User: The target is small ribosomal subunit protein bS6 from Sphingomonadales.

Target sequence: MAHYEHVFLARQDLSQAQVDALAASATEIIEANDGKVTKTETWGLKNLAYKIERNRKAHFVLLNIEGPGSVVAELERQTRINEDVIRYMTIRMDEPEDGPSVMMRKNDRERKKRSDREERN

Starting nanobody, numbered sequentially: QVQLQESGGGLVQAGGSLRLSCAASGITISDKYVAWYRQTPGKQRERIAIIIFGGIKNYVDSVKGRFTISRDDAKNTMYLQMNSLIPEDTAVYYCNLVRSGDGAGITFWGRGTQVTVSS

The predicted pose of the binder on its target:
């Protein structure tokens, strides 16, 4: 089991009930994919230091997740298409990859040969 | 070729301060989230500070009130101001960039800088 922190921002014009529904929906996705939400924080409507998709404020929701990496893949897939979510990220909170040398990006490896060269010479 | 270069580490007496810098080359930090991690021998690497979307900062409890993360996008550099240092802060400190929205935690790491706090 790995530990993840997932943070998402919802559009400023949503009601608290709509934000709560987004958090519940994310929890359902996580639980349907062998994950567990160990912490939910709704930080409320916060001012942004810079505009995001025409929002000057956003609703912040944080979830701590335990589960296999596949839970995050499906959560992010569904979150990416949700029009009420303007930004999200997921960070693995335990044993990250050691060093920078072999960080594998599926869509970057064609153009990132120099980072492999720097590490393997 | 992405490089993150930390600087500002070293030996400091308890109660002292250090400012770590991390300069990025080959990648722009302005569209990334920035974080600092630390690691002591025999323990897992710990995220201690992060700036996420909208400029929101988050810290682990052990450093709240003592450490401040910041970024200067024009200089493509992130910082960690560490005040009121205690021996338990002794660790290798790593800067980290996080892409948003894709690929579950795809990140870029610096090489690390040693911070040693003597009692």
């Amino acid at each position: 089991m790995a530990h993840y922190e997932h943070v998402f921002l919802a559009r400023q014009d949503l009601s608290q009930a709509q934000v709560d529904a987004l958090a519940a929906s994310a929890t359902e996705i996580i639980e349907a994919n062998d994950g567990k939400v160990t912490k939910t924080e709704t930080w409320g409507l916060k001012n942004l230091a810079y505009k995001i998709e025409r929002n000057r404020k956003a609703h912040f929701v944080l979830l701590n997740i335990e589960g296999p990496g596949s839970v995050v893949a499906e959560l992010e897939r569904q979150t990416r298409i949700n029009e009420d979510v303007i930004r999200y990220m997921t960070i693995r909170m335990d044993e990250p990859e050691d060093g920078p040398s072999v960080m594998m990006r599926k869509n970057d490896r064609e153009r990132k040969k120099r980072s492999d060269r720097e590490e393997r010479n | 070729q992405v490089q993150l270069q930390e600087s500002g580490g070293g030996l400091v007496q308890a109660g002292g301060s250090l400012r770590l810098s991390c300069a990025a080359s080959g990648i722009t930090i302005s569209d990334k989230y920035v974080a600092w991690y630390r690691q002591t021998p025999g323990k897992q690497r710990e995220r201690i500070a992060i700036i996420i979307f909208g400029g929101i900062k988050n810290y682990v409890d052990s450093v709240k009130g003592r450490f401040t993360i910041s970024r200067d996008d024009a200089k493509n550099t992130m910082y960690l101001q560490m005040n009121s240092l205690i021996p338990e802060d002794t660790a290798v400190y790593y800067c980290n960039l996080v892409r948003s929205g894709d690929g579950a935690g795809i990140t870029f790491w610096g090489r690390g800088t040693q911070v040693t706090v003597s009692s």

Advisor: All structures and outcomes here are computed predictions, with no experimental check.

User: What does changing the binder's phenylalanine 108 to lysine do?

Advisor: Phe108 has no consistent contact with the target. The substitution leaves predicted stability about the same and is not kept. The pose shifts, but lysine finds no partner either.

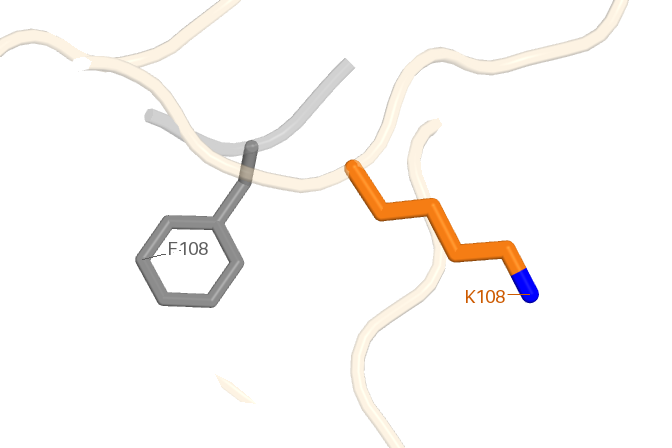
Phenylalanine 108 to lysine, with the old side chain gray and the new one orange; target residues, otherwise blue, are too distant to appear. Each close-up shows one of several predicted models, with close polar atoms joined by dashes; the text goes by what most predictions agree on, which may be fewer bonds.

User: And threonine 107 to glutamine?

Advisor: Thr107 also lacks a regular partner. This change is predicted to stabilize the complex and is carried forward. Gln107 hydrogen-bonds to the backbone of target Arg92, probably thanks to its longer reach, although the binder shifts and loses some packing against target Phe60 and Met89.

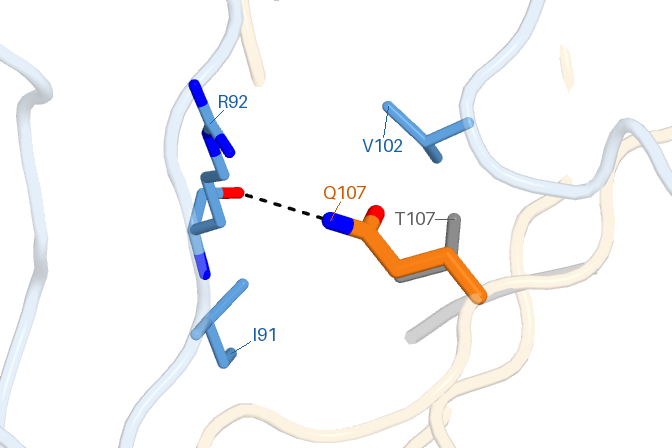
Threonine 107 to glutamine, beside target Ile91, Arg92 and Val102.

User: What about glycine 55 to proline with isoleucine 56 to phenylalanine?

Advisor: In CDR2, Gly55 grazes target Ala49 and Tyr50, while Ile56 rests against target Leu9, Leu48 and Phe60. The pair is predicted to destabilize the complex greatly and is dropped. No reliable pose emerges. Proline may distort the loop or phenylalanine may crowd it, but their effects cannot be separated.

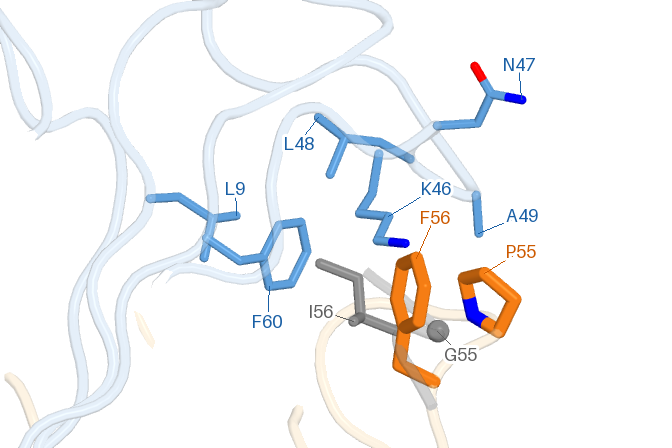
Glycine 55 to proline and isoleucine 56 to phenylalanine, near target Leu9, Leu48, Ala49 and Phe60.

User: How do glycine 101 to isoleucine and glutamine 107 to histidine fare together?

Advisor: Gly101 has no lasting contact, and Gln107 bonds to the backbone of target Arg92. Predicted stability falls, so neither is kept. Ile101 gains no partner, His107 only brushes target Ile91 and Met104, and binder Gly103 loses its backbone hydrogen bond to target Glu76. The lost bonds plausibly explain the decline.

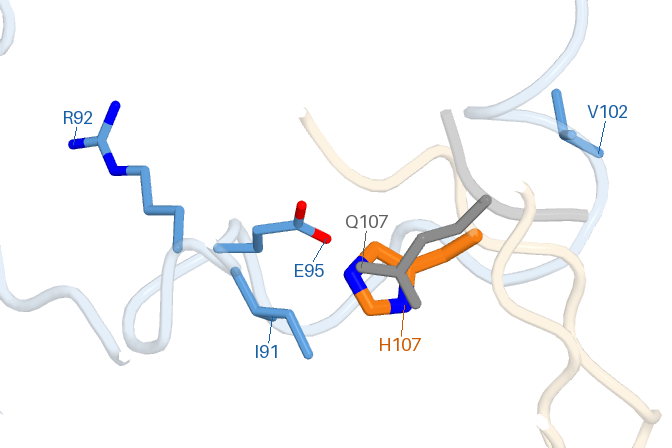
Glutamine 107 to histidine, with target Ile91, Arg92, Glu95 and Val102.

User: What happens with glycine 54 to phenylalanine?

Advisor: The backbone of Gly54 hydrogen-bonds to target Tyr50 and to the backbone of target Ala49. A large destabilization is predicted, so glycine stays. The binder cannot be placed with confidence, suggesting that this close approach between loops leaves no room for a ring.

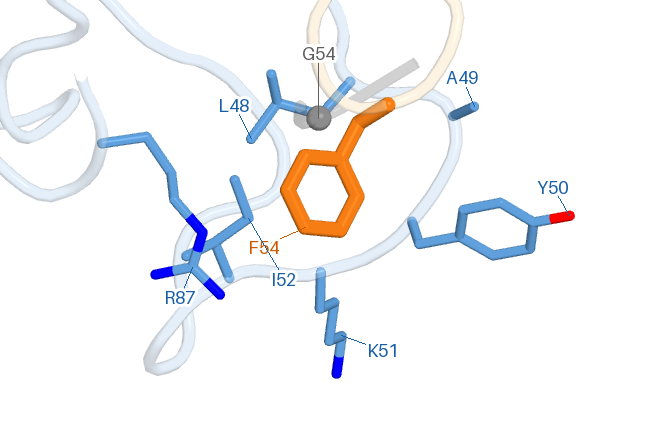
Glycine 54 to phenylalanine, near target Leu48, Ala49 and Tyr50.

User: And isoleucine 52 to leucine with glycine 103 to threonine?

Advisor: Binder Ile52 lies against target Phe60, and Gly103 has its backbone bond to target Glu76. Together the substitutions are predicted to stabilize the complex, and both enter the best design so far. Leu52 touches target Trp43 as well as Phe60, and Thr103 meets target Ala73. As the pose shifts, binder Tyr33 gains target Ile91, while binder Phe53 leaves target Leu9 and Tyr88. The new packing may outweigh the losses, though neither substitution can take sole credit.

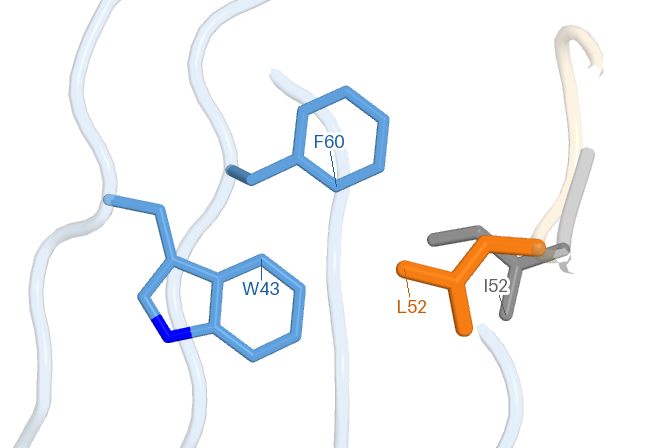
Isoleucine 52 to leucine, beside target Trp43 and Phe60.

User: What does asparagine 58 to valine do?

Advisor: Asn58 makes no persistent target contact. Valine is predicted to destabilize the complex and is set aside. The pose moves, and Val58 merely skims target Trp43 and Met103; these contacts do not explain the loss.

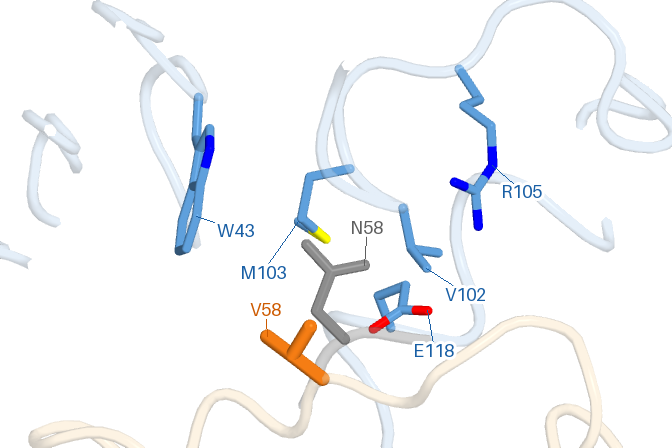
Asparagine 58 to valine, with target Trp43, Val102 and Met103.

User: How about tyrosine 33 to phenylalanine?

Advisor: Tyr33, in CDR1, sits against target Met89 and Ile91. The prediction is a less stable complex, so tyrosine remains. Phe33 keeps Met89, but both it and binder Gln107 lose Ile91, even as binder Phe53 regains target Leu9 and Tyr88. The hydroxyl may help position the binder over this strand.

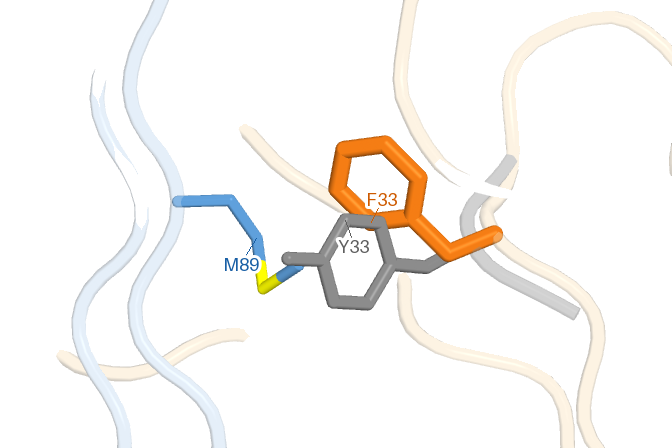
Tyrosine 33 to phenylalanine, beside target Met89.

User: And glycine 54 to aspartate?

Advisor: Gly54 still bonds through its backbone to target Ala49 and Tyr50. Aspartate is predicted to destabilize the complex severely and is discarded. There is no dependable pose, which hints that the difficulty here extends beyond bulky rings.

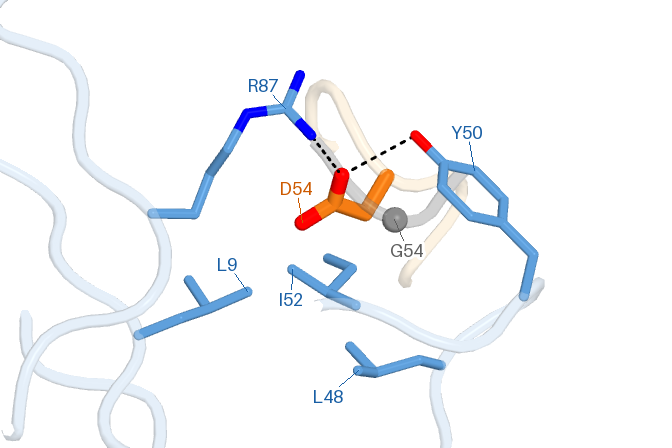
Glycine 54 to aspartate, near target Leu48, Tyr50 and Arg87.

User: What comes of a round pairing tyrosine 33 to tryptophan with glycine 105 to serine?

Advisor: Tyr33 covers target Met89 and Ile91, while Gly105 in CDR3 shares a backbone hydrogen bond with target Thr90. Predicted stability drops sharply, and neither change survives. The binder's placement becomes uncertain; either larger residue could be crowding the same target strand.

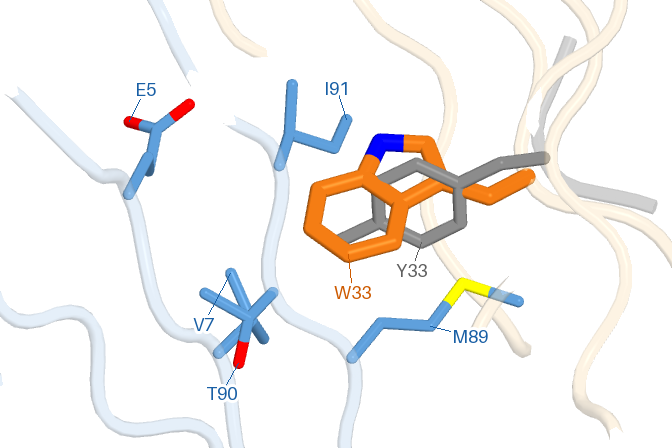
Tyrosine 33 to tryptophan, with target Met89, Thr90 and Ile91.

User: What about phenylalanine 53 to leucine plus glycine 54 to leucine?

Advisor: Phe53 leans on target Arg87 and Met89, and Gly54 holds target Ala49 and Tyr50. This pair is predicted to destabilize the complex strongly and is not retained. No trustworthy pose results. Earlier rounds cast suspicion on losing the glycine, but this one cannot isolate it.

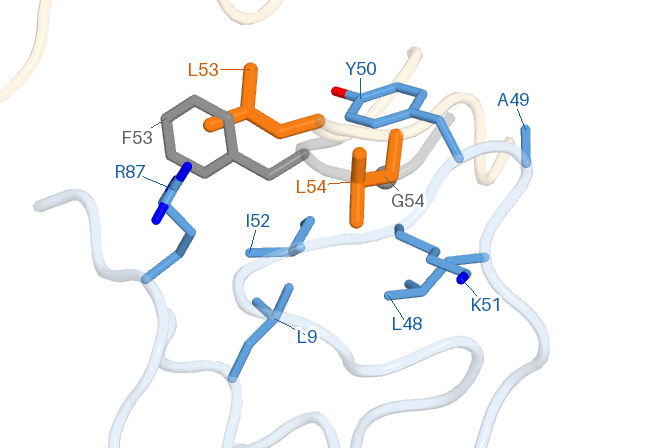
Phenylalanine 53 to leucine and glycine 54 to leucine, near target Ala49, Tyr50 and Arg87.

User: And isoleucine 56 to tryptophan?

Advisor: Ile56 now contacts target Lys46 and Phe60. Tryptophan is predicted to destabilize the complex, so isoleucine stays. Trp56 keeps both partners and adds target Arg120, but the pose shifts. Fitting the larger ring perhaps costs more than the extra contact returns.

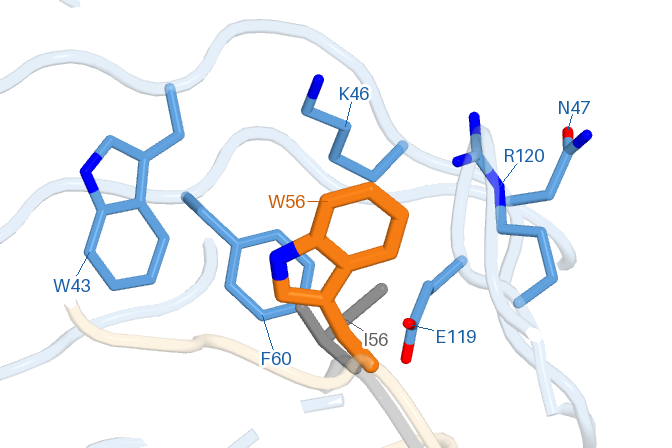
Isoleucine 56 to tryptophan, beside target Lys46, Phe60 and Arg120.

User: What does glycine 54 to leucine do alone?

Advisor: Gly54 supplies the backbone bonds to target Ala49 and Tyr50. Leucine alone brings a large predicted destabilization and is rejected. Again the pose is unresolved. With aromatic, acidic and aliphatic replacements behaving alike, the site probably needs glycine's tiny size or its unusual backbone angles.

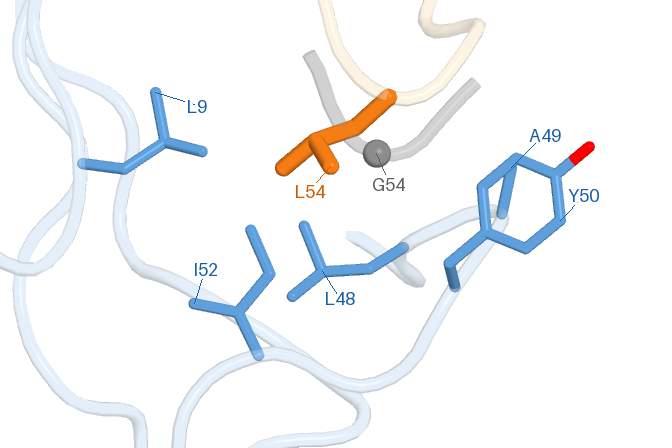
Glycine 54 to leucine, near target Leu48, Ala49 and Tyr50.

User: How about leucine 52 to tyrosine?

Advisor: Leu52 rests on target Trp43 and Phe60. Tyrosine is predicted to stabilize the complex greatly and joins the best design so far. Tyr52 packs against target Glu5, Val7 and Trp43 and hydrogen-bonds to Glu5. In the shifted pose, binder Lys64 meets target Val102, while binder Gln107 loses its packing on target Ile91. Tyrosine likely suits this mixed patch because its ring covers nonpolar surface while its hydroxyl reaches the carboxylate.

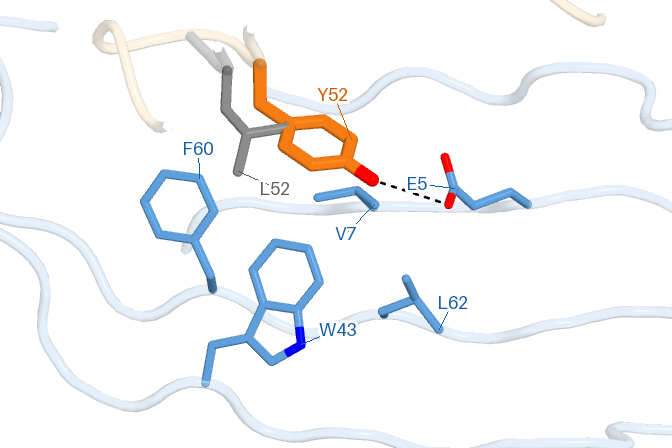
Leucine 52 to tyrosine, with target Glu5, Val7, Trp43 and Phe60.

User: And tyrosine 33 to arginine?

Advisor: Tyr33 still lies over target Met89 and Ile91. Arginine lowers predicted stability and is not adopted. It forms a salt bridge with target Glu5, and the shifted binder gains contacts elsewhere, but the packing at position 33 disappears and binder Ala104 leaves target Thr90. A charge pair apparently cannot replace the ring's hydrophobic cover.

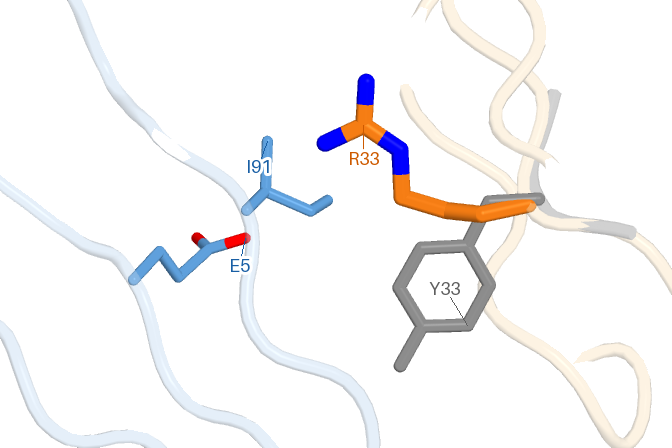
Tyrosine 33 to arginine, beside target Glu5 and Ile91.

User: What about phenylalanine 53 to tryptophan with glycine 105 to alanine?

Advisor: Phe53 touches target Arg87 and Met89, and Gly105 bonds to the backbone of target Thr90. The combination is predicted to destabilize the complex and is dropped. Those contacts persist, Trp53 adds target Tyr88 and Ala105 adds Met89, but binder Ala104 loses Thr90. Extra bulk at either position may disturb the fit.

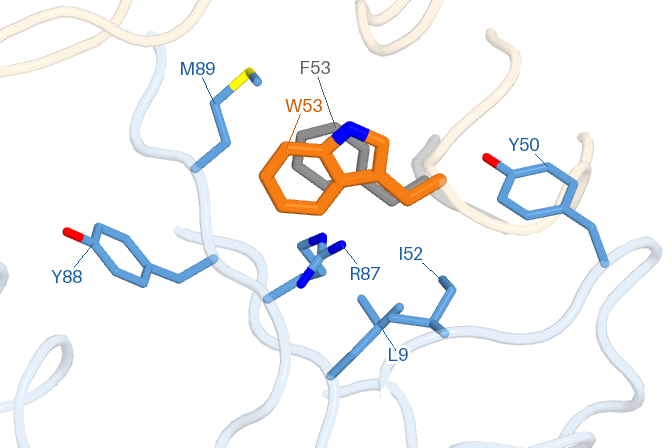
Phenylalanine 53 to tryptophan, with target Arg87, Tyr88 and Met89.

User: What happens with threonine 103 to asparagine?

Advisor: Thr103 sits against Val72 and Ala73 on a target helix. Predicted stability is essentially unchanged, so threonine stays. Asn103 keeps Ala73 and hydrogen-bonds to the backbones of target Gly69 and Ala73, possibly offsetting the lost Val72 packing.

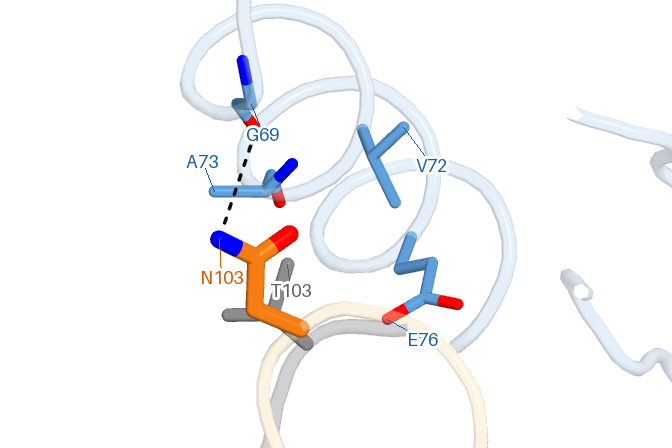
Threonine 103 to asparagine, near target Gly69, Val72 and Ala73.

User: And phenylalanine 53 to leucine by itself?

Advisor: Phe53 lies against target Arg87 and Met89. Leucine is predicted to destabilize the complex and is not kept. It reaches only Met89, and binder Tyr52 loses its hydrogen bond to target Glu5, so the ring may also help position its neighbor.

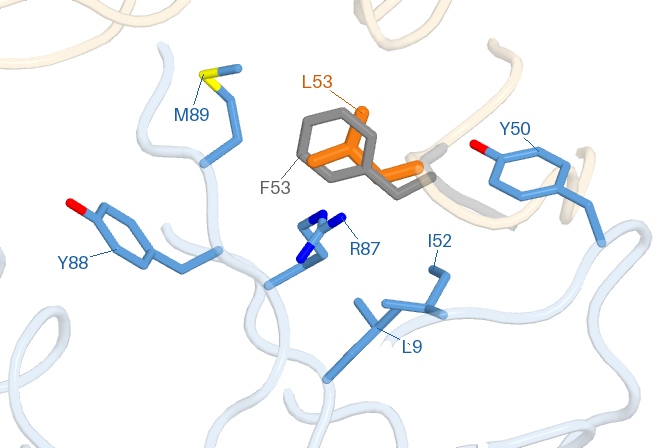
Phenylalanine 53 to leucine, beside target Arg87, Tyr88 and Met89.

User: How do glycine 54 to arginine and valine 98 to serine fare?

Advisor: Gly54 bonds to target Ala49 and Tyr50, while Val98 nestles against target Met89 and Ile91. A steep loss of stability is predicted, and both changes are discarded. No credible pose is found. Replacing glycine could account for this, leaving serine's own effect unknown.

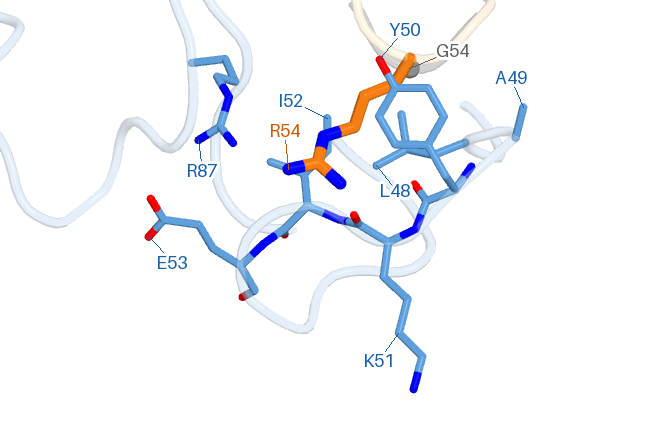
Glycine 54 to arginine, near target Ala49, Tyr50 and Arg87.

User: Which design is best overall?

Advisor: It carries isoleucine 52 to tyrosine, glycine 103 to threonine and threonine 107 to glutamine. Its complex is predicted to be far more stable than the starting one, and the interface is confidently modelled.

Final sequence: QVQLQESGGGLVQAGGSLRLSCAASGITISDKYVAWYRQTPGKQRERIAIIYFGGIKNYVDSVKGRFTISRDDAKNTMYLQMNSLIPEDTAVYYCNLVRSGDTAGIQFWGRGTQVTVSS

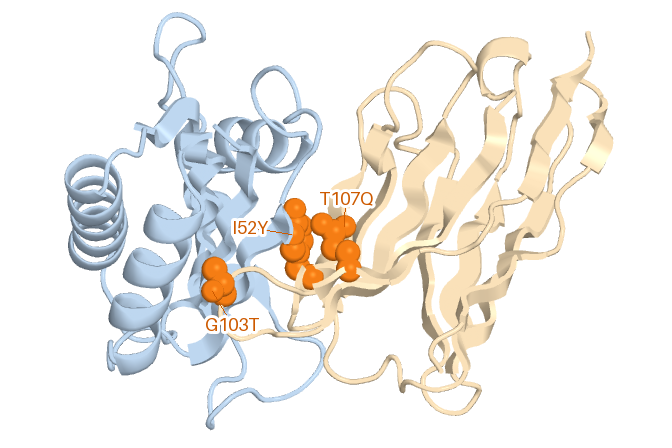
The whole final complex, with the target pale blue, the binder pale orange and side chains that differ from the start as orange spheres.

User: What does this target want from a binder?

Advisor: The predictions favor well-fitted aromatic rings over the target's strands: binder Tyr52 against Val7 and Trp43 with a hydrogen bond to Glu5, binder Phe53 against Arg87 and Met89, and binder Tyr33 over Met89 and Ile91. They also favor hydrogen bonds to the target's backbone, from binder Gly54 to Ala49 and binder Gln107 to Arg92.

On the binder, isoleucine suits position 56 better than tryptophan, and position 103 accepts threonine or asparagine. Its Val98 adds hydrophobic packing and its Gly105 a backbone bond, though neither is varied alone. Salt bridges from binder Arg47 and Asp61 to target Glu5 and Arg105, respectively, are present but unprobed.

Above all, the predictions argue against replacing binder Gly54. They also disfavor trimming the binder's Tyr33 or Phe53, putting valine at 58, and adding bulk or charge for a new contact at the expense of the existing fit.